User: The target is a phosphoribosyltransferase from Actinomycetota, possibly one domain of it. Where does my 67-residue minibinder sit?

Target: MFFDRNDAGRKLARALDPLPDDALILGIPRGGVVVARTLADELHRPLDVLVVRKLGAPHNPELAIGAIGPNGAVTLDQDVLRALPSVSAEYVDREAMEQLREIRRRLQIYRGDVPFPDVRGRPAVVVDDGIATGSTARAALRWLRGEGAEPLVLAVPVAPESAAREFEKEADRAVILSTPQRFLAVGQWYDHFDQVSDDEVVAALQAQA

Starting binder: MKTLEEYLEEAKKEGVEIDEDAKELLKKYEETGEIYFSARGDEEVIAKTIRKIAKAILRFLAEQKKQ

Predicted structure:
């Protein structure tokens, strides 16, 4: 149980120490950026935002057929696609481009014209406020690996036990502070879990000083 | 169960062009069970790449269901 995202970030910092000196902290918006801000401050590391989005199934946007990242990195879920044989390549393209346009729109708000940093050969820490399904975090880690970031660290306060096991293979190091048996939602594990606004994300990114 | 090599040979005989990036992806998929790819360029190039690769992946998944 965490009091708020700041409390979670402080606890993650203690669990992650030590980190390589050049590690980049990457918050998944919106709530993950708040956790990541606190983590980056505690460990004296730079912070940026990593925007990834799920690709929704036709007529059921809550069901992910895959995910996409900033440079068009795509994952597809073979089990979901096998269960939905009506999904066409044209749909995948259209959905992916819609989500990529949204990724670019959000990055414009958060970063303006500032390009995403070169992560080749650089340690990267992916931070979220919790993981429910893990498809966004998986897409983020795979995108970073394709970009050449190394080593890859996942840092989240809470996730289901099943997700924690999967991420031991997706990241070079996975730090998950709590893996409760009964997991319904991320917010269940926080005393205060208010919605985070875009303005709060921008403020967190600019607070670097 | 149809192997990737058998699938590619049948596509060639039918005159179906499969992108080289898609072939590489399908080789990795056959080894790992995972579907992951990156498309780079301007929006038009990214969209074209995603469609070509998704088409190859979806076709391959459909052929594996047959056997």
């Amino acid at each position: 149980m965490f009091f708020d995202r700041n409390d979670a970030g402080r606890k993650l910092a203690r669990a992650l120490d030590p980190l390589p000196d050049d590690a980049l902290i990457l918050g998944i918006p919106r709530g993950g950026v708040v956790v990541a801000r606190t983590l980056a401050d505690e460990l004296h590391r730079p912070l940026d935002v990593l925007v990834v989005r799920k690709l929704g199934a036709p007529h059921n946007p809550e069901l992910a057929i895959g995910a996409i990242g900033p440079n068009g990195a795509v994952t597809l879920d073979q089990d979901v696609l096998r269960a939905l044989p009506s999904v066409s390549a044209e749909y995948v393209d259209r959905e992916a481009m819609e989500q990529l346009r949204e990724i670019r729109r959000r990055l414009q708000i958060y970063r303006g014209d500032v390009p995403f940093p070169d992560v080749r050969g650089r340690p990267a820490v992916v931070v979220d406020d919790g993981i429910a399904t893990g498809s966004t975090a998986r897409a983020a880690l795979r995108w970073l690996r394709g970009e050449g970031a190394e080593p890859l660290v996942l840092a989240v306060p809470v996730a289901p036990e099943s997700a924690a096991r999967e991420f031991e293979k997706e990241a070079d190091r996975a730090v998950i502070l709590s893996t409760p048996q009964r997991f319904l939602a991320v917010g269940q594990w926080y005393d205060h879990f208010d919605q985070v606004s875009d303005d709060e994300v921008v403020a967190a990114l600019q607070a670097q000083a | 169960m149809k192997t990737l090599e058998e699938y590619l040979e049948e596509a060639k005989k039918e005159g179906v062009e499969i992108d080289e990036d898609a072939k590489e992806l399908l080789k990795k998929y056959e080894e790992t069970g995972e579907i992951y790819f990156s498309a780079r360029g301007d929006e038009e190039v990214i969209a074209k790449t995603i469609r070509k690769i998704a088409k190859a992946i979806l076709r391959f998944l459909a052929e594996q269901k047959k056997q």

Advisor: Its strand pairs with the target strand around Val74 and Leu76, while its third helix lies against neighboring target helices. All structures and binding effects here are computed, not measured. Residues mentioned with numbers above 70 are the target's; the rest are the binder's.

User: Would swapping the starting design for p.Glu34Ile with p.Ile57Leu improve the hit?

Advisor: Yes, a predicted improvement, so this variant becomes the baseline. Glu34 has no steady contact, whereas Ile34, a branched residue suited to strands, rests against target Thr75, Asp77 and Arg142. Leu57 packs against target Leu76, which Ile57 only grazes. Either could be responsible.

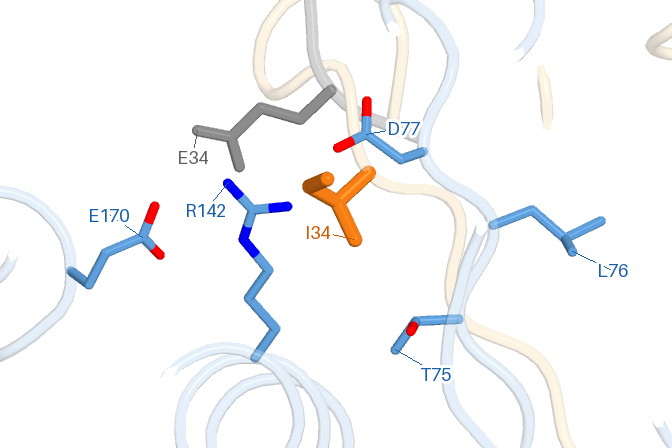
Position 34 in p.Glu34Ile, old side chain gray and new orange, with target Thr75, Asp77 and Arg142 in blue. Throughout, dashed lines are the polar contacts of just the one model drawn; the text follows the consensus of the predictions, so the two can differ.

User: Would p.Met1Glu with p.Phe60Ala be worth keeping?

Advisor: No, predicted binding declines sharply, with no reliable docking. Neither original residue steadily touches the target, so contacts don't explain this. Phe60 might support the binder's own fold.

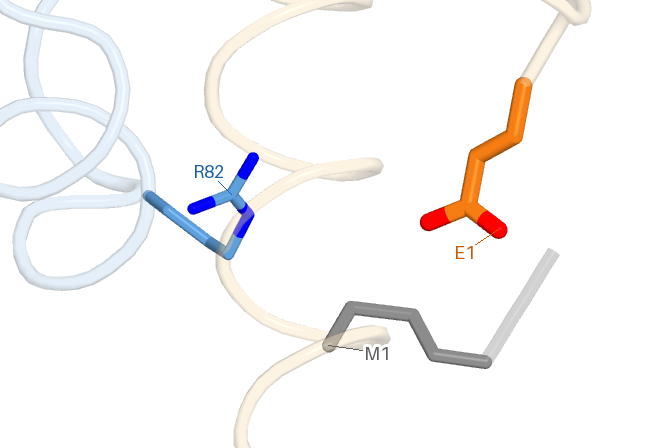
The p.Met1Glu mutation, overlaid on the baseline pose, with target Arg82.

User: With p.Leu58Thr and p.Lys65Gln, is the complex more or less stable?

Advisor: Much less stable in the model, and the binder shifts. Leu58 nestles against target Leu81, Ser88 and Ala89; the smaller, polar Thr58 just brushes Val87. Gln65 keeps Lys65's hydrogen bond to the Arg82 backbone but loses its packing there.

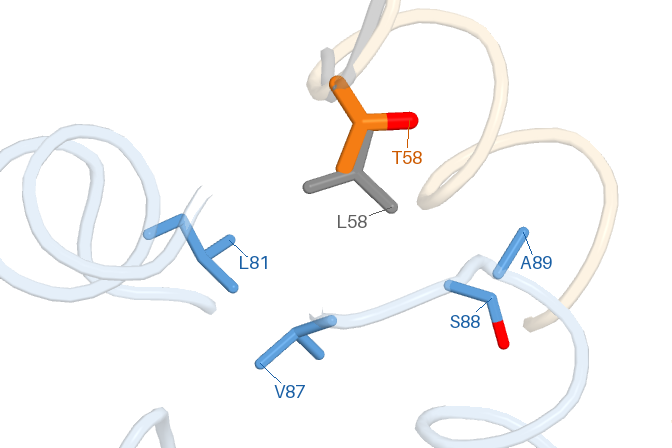
The p.Leu58Thr mutation with target Leu81, Val87, Ser88 and Ala89.

User: Is p.Glu30Tyr with p.Leu58Met worth synthesizing for tighter binding?

Advisor: No, it is predicted to bind far worse. Met58 trades target Leu81 for Val92, and Ile34 loses Thr75 and Asp77. Neither residue at 30 makes steady contact. Losing Leu81 may matter, though the mutations aren't separated.

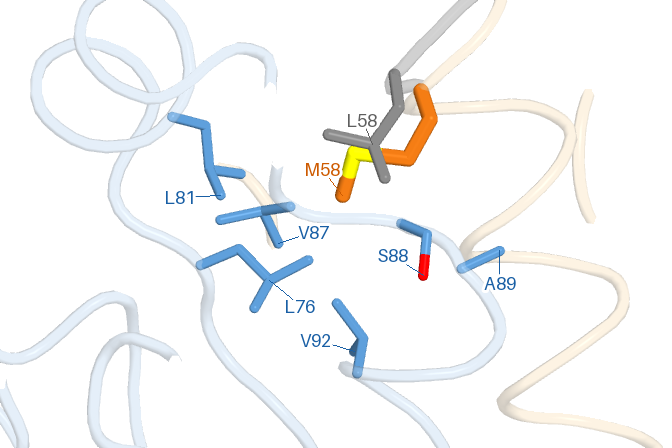
The p.Leu58Met mutation with target Leu81, Ser88, Ala89 and Val92.

User: Would p.Ala47Ile with p.Phe60Leu improve on the baseline?

Advisor: No, a major predicted setback, leaving the binder's placement uncertain. Ala47 sits against target Met97, where isoleucine may be too bulky, but Phe60 is also replaced again.

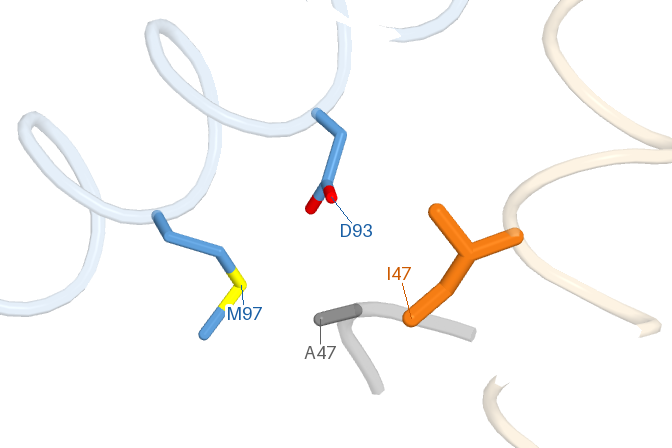
The p.Ala47Ile mutation, overlaid on the baseline pose, with target Asp93 and Met97.

User: Should I adopt p.Ile35Asn with p.Tyr36Ala?

Advisor: No, computed binding falls steeply, and no dependable pose emerges. Ile35 pairs its backbone with target Leu76, while Tyr36 covers Ala73, Thr75 and Gly146 and hydrogen-bonds to Glu147. Alanine removes that ring, and asparagine may weaken the strand.

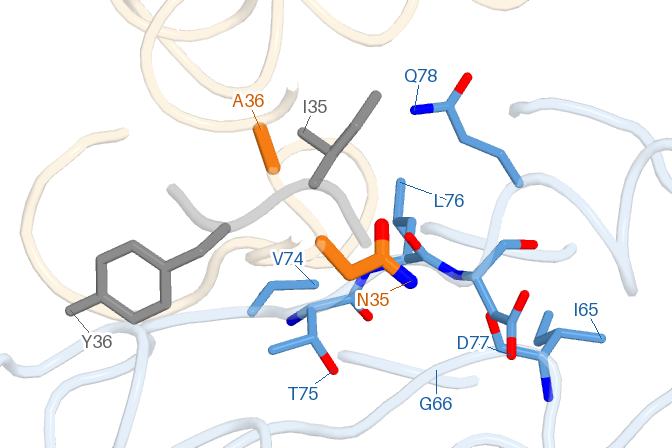
The p.Ile35Asn and p.Tyr36Ala mutations, overlaid on the baseline pose, with target Val74, Thr75 and Leu76.

User: How would p.Glu43Leu with p.Ala47Ile affect the complex's stability?

Advisor: It is predicted to be far less stable. Glu43 forms salt bridges with target Arg101 and Arg104; neutral Leu43 cannot, and touches Leu100 instead. Ile47 adds Ala96 to its Met97 contact, but binder residues 46, 50 and 51 lose some packing, suggesting crowding.

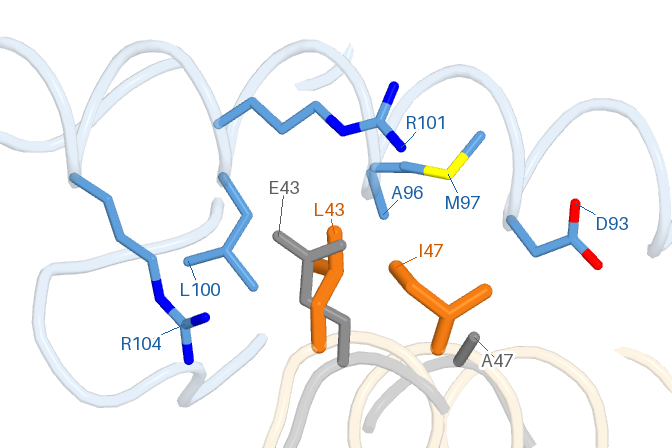
The p.Glu43Leu and p.Ala47Ile mutations with target Ala96, Met97, Leu100, Arg101 and Arg104.

User: Is the p.Phe37Tyr, p.Glu43Ala variant worth making?

Advisor: No, it is expected to bind much worse, with no convincing placement. Alanine cannot make Glu43's salt bridges. Phe37 lies against target Val74, a nonpolar spot that may not suit tyrosine's hydroxyl.

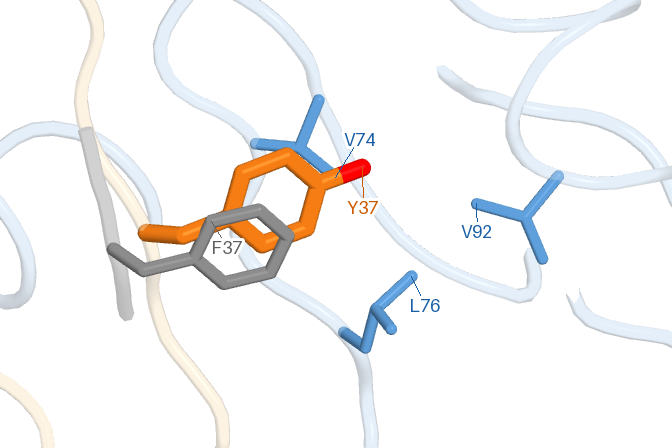
The p.Phe37Tyr mutation with target Val74, Leu76 and Val92.

User: Would switching to p.Leu58Pro with p.Gln64Met improve the hit?

Advisor: No, a large predicted setback, with docking unresolved. Proline probably disrupts the helix where Leu58 meets target Leu81, and methionine cannot reproduce Gln64's hydrogen bond to Arg82.

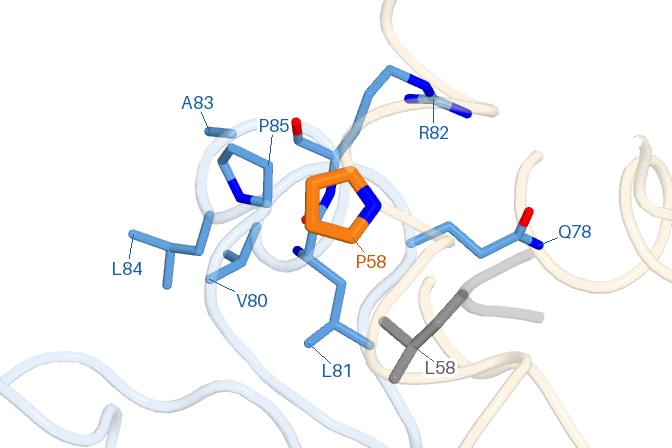
The p.Leu58Pro mutation, overlaid on the baseline pose, with target Leu81 and Arg82.

User: Would p.Ile46Val with p.Phe60Met be worth keeping?

Advisor: No, modelled binding declines heavily. Ile46 leans on target Met97 and Leu100, while the shorter valine hardly reaches Met97. Position 60 still makes no steady contact, yet each Phe60 replacement accompanies a large loss, hinting at a structural role.

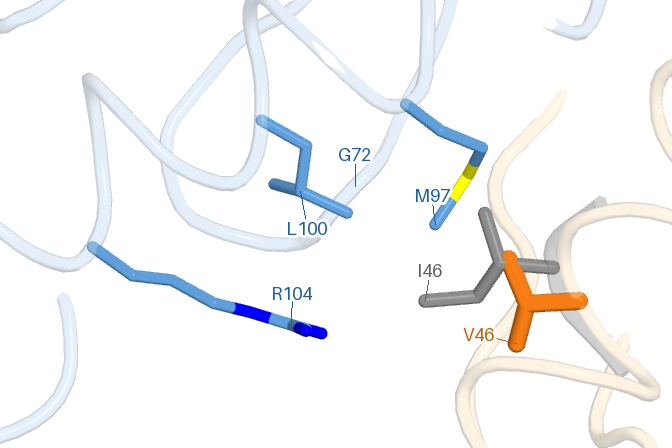
The p.Ile46Val mutation with target Met97 and Leu100.

User: Would p.Tyr36His with p.Glu43Asp make the complex more or less stable?

Advisor: More stable, by prediction, and both mutations enter the baseline. His36 keeps tyrosine's hydrogen bond to target Glu147, adds one to the Gly146 backbone, and exchanges Ala73 packing for Trp143. Asp43 retains the Met97 contact and Arg104 salt bridge, though not the Arg101 one. The added hydrogen bond plausibly helps, but neither mutation is tested alone.

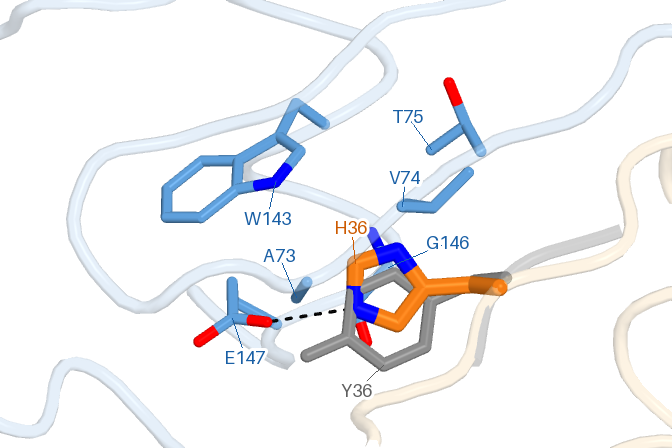
The p.Tyr36His mutation with target Thr75, Trp143, Gly146 and Glu147.

User: Is p.Phe37Trp with p.Ile46Arg worth synthesizing?

Advisor: No, predicted binding is far weaker. Trp37 keeps its backbone pairing with target Val74 and adds Leu76 packing. However, Arg46 gives up isoleucine's Met97 contact and brings positive charge near target Arg104. Repulsion is plausible, though tryptophan's bulk could contribute.

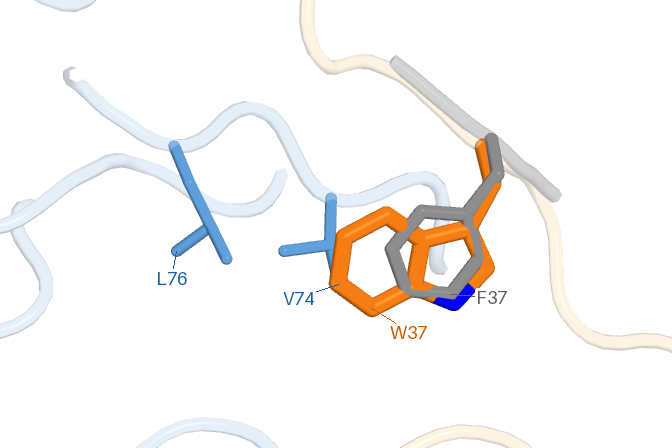
The p.Phe37Trp mutation with target Val74 and Leu76.

User: Would swapping the baseline for p.Ile35Leu with p.Ser38Lys improve the hit?

Advisor: Yes, the model favors it, making this variant the baseline. Leu35 preserves the backbone pairing with target Leu76. Ser38 touches Ala73, and the longer Lys38 also reaches Asn71. Binder Lys28 no longer sits near the like-charged Arg120. These changes may share the credit.

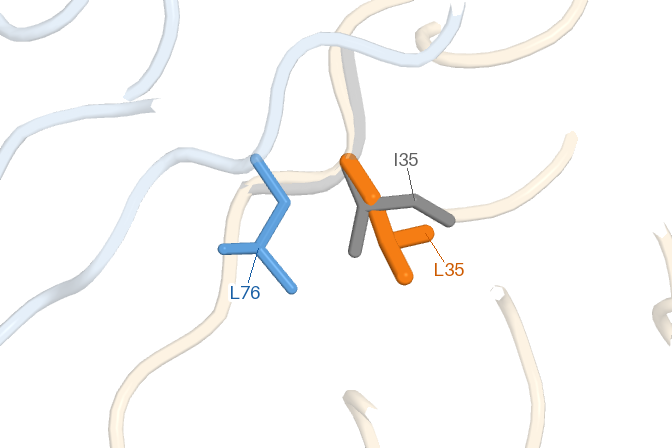
The p.Ile35Leu mutation with target Leu76.

User: If p.Val45Thr and p.Leu58Phe were adopted, would they be worth keeping?

Advisor: Not especially; predicted binding barely changes, so the baseline stays. Phe58 keeps leucine's contacts, including target Leu81, and adds Val87 and Val92, but binder Leu61 loses Gln78. Position 45 has no steady contact either way.

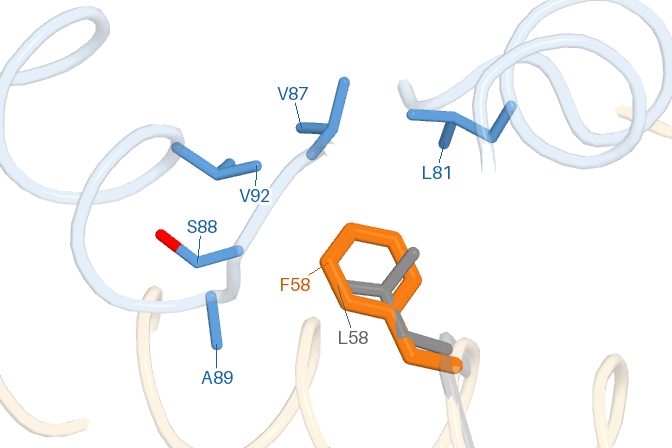
The p.Leu58Phe mutation with target Leu81, Val87, Ser88, Ala89 and Val92.

User: With p.Glu5Lys and p.Leu58Phe, is the complex more or less stable?

Advisor: About equally stable in the prediction. Neither residue at 5 engages the target, and Phe58 brings the same gains and loss. Phenylalanine therefore seems tolerated, its extra contacts bringing no net benefit.

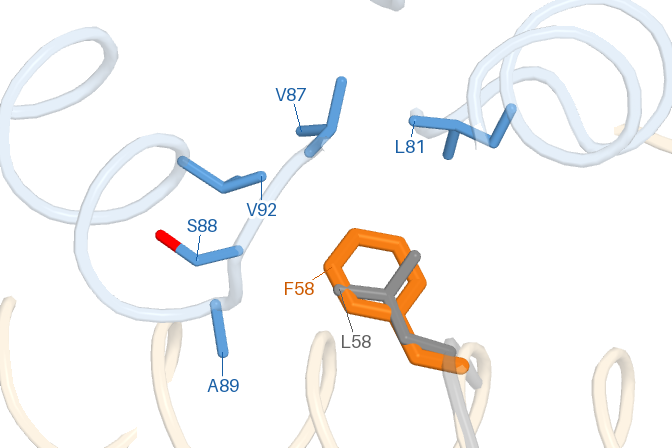
The p.Leu58Phe mutation with target Leu81, Val87 and Val92.

User: Is p.Tyr29Leu with p.Ala47Val worth making?

Advisor: No, it is expected to bind far worse, and its position is uncertain. Leucine cannot supply Tyr29's hydrogen bond to target Gln78. Valine again puts a branched side chain, less suited to helices than alanine, beside Met97. Either could hurt.

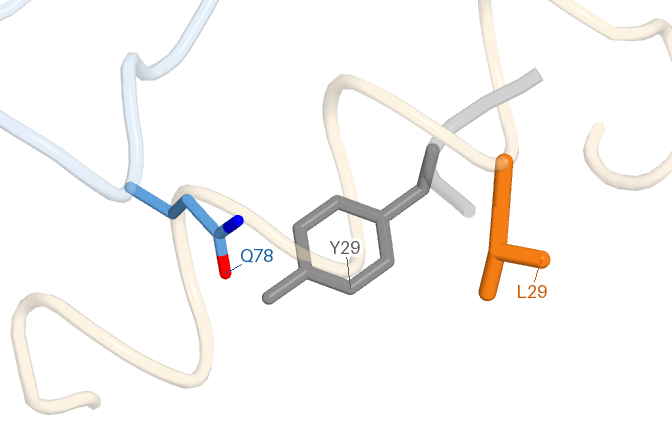
The p.Tyr29Leu mutation, overlaid on the baseline pose, with target Gln78.

User: Would p.Ile46Leu with p.Lys52Leu improve on the baseline?

Advisor: No, it's a lateral change in the model. Leu46 meets target Met97 as the equally sized isoleucine does, and position 52 makes no steady contact. Binder Lys28 loses a hydrogen bond to the Gly146 backbone without evident cost.

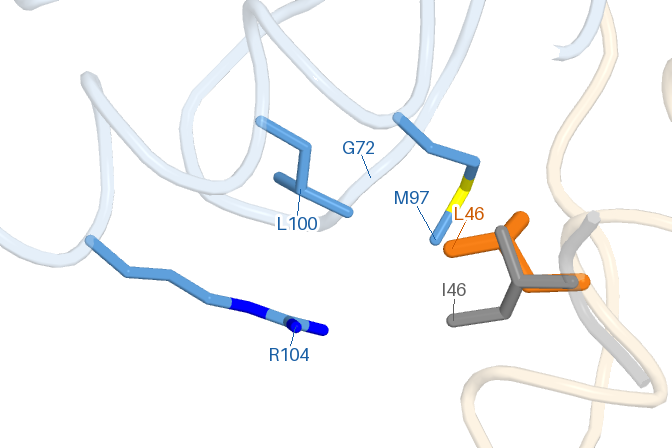
The p.Ile46Leu mutation with target Met97, Leu100 and Arg104.

User: Which design is best overall?

Advisor: The baseline carrying p.Glu34Ile, p.Ile35Leu, p.Tyr36His, p.Ser38Lys, p.Glu43Asp and p.Ile57Leu. It is predicted to bind far better than the start, with a confidently modelled interface.

Final binder: MKTLEEYLEEAKKEGVEIDEDAKELLKKYEETGILHFKARGDDEVIAKTIRKIAKALLRFLAEQKKQ

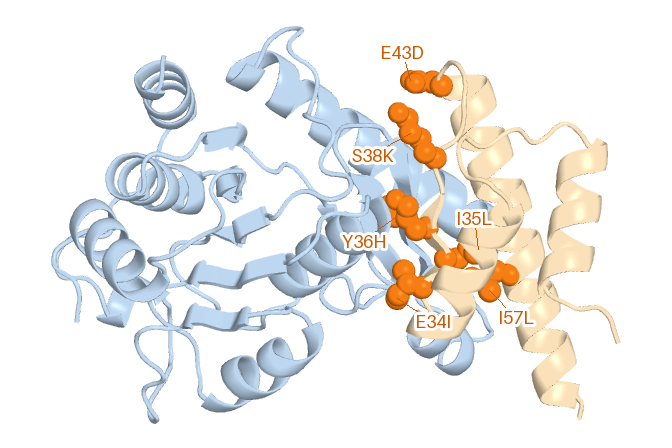
The final complex, target pale blue and binder pale orange, with side chains that differ from the start as orange spheres.

User: What does this target want from a binder?

Advisor: The predictions favor a strand whose backbone at 35 and 37 pairs with target Leu76 and Val74. That means nonpolar residues at 34 and 35, phenylalanine at 37, and a hydrogen-bonding ring at 36 facing Gly146 and Glu147. Nearby, Lys38 reaches Asn71 and Tyr29 bonds to Gln78.

On the third helix, they favor an acid at 43 for Arg104, isoleucine or leucine at 46 and alanine at 47 against Met97, leucine at 57 against Leu76, and leucine or phenylalanine at 58 against Leu81. Binder Ile50, Ala54 and Arg51, which forms a salt bridge with Asp93, also carry the interface but are never varied.

They disfavor losing the charge at 43, arginine or valine at 46, enlarging 47, tyrosine or tryptophan at 37, threonine, methionine or proline at 58, and replacing Phe60. Because the mutations come in pairs, each preference remains an inference.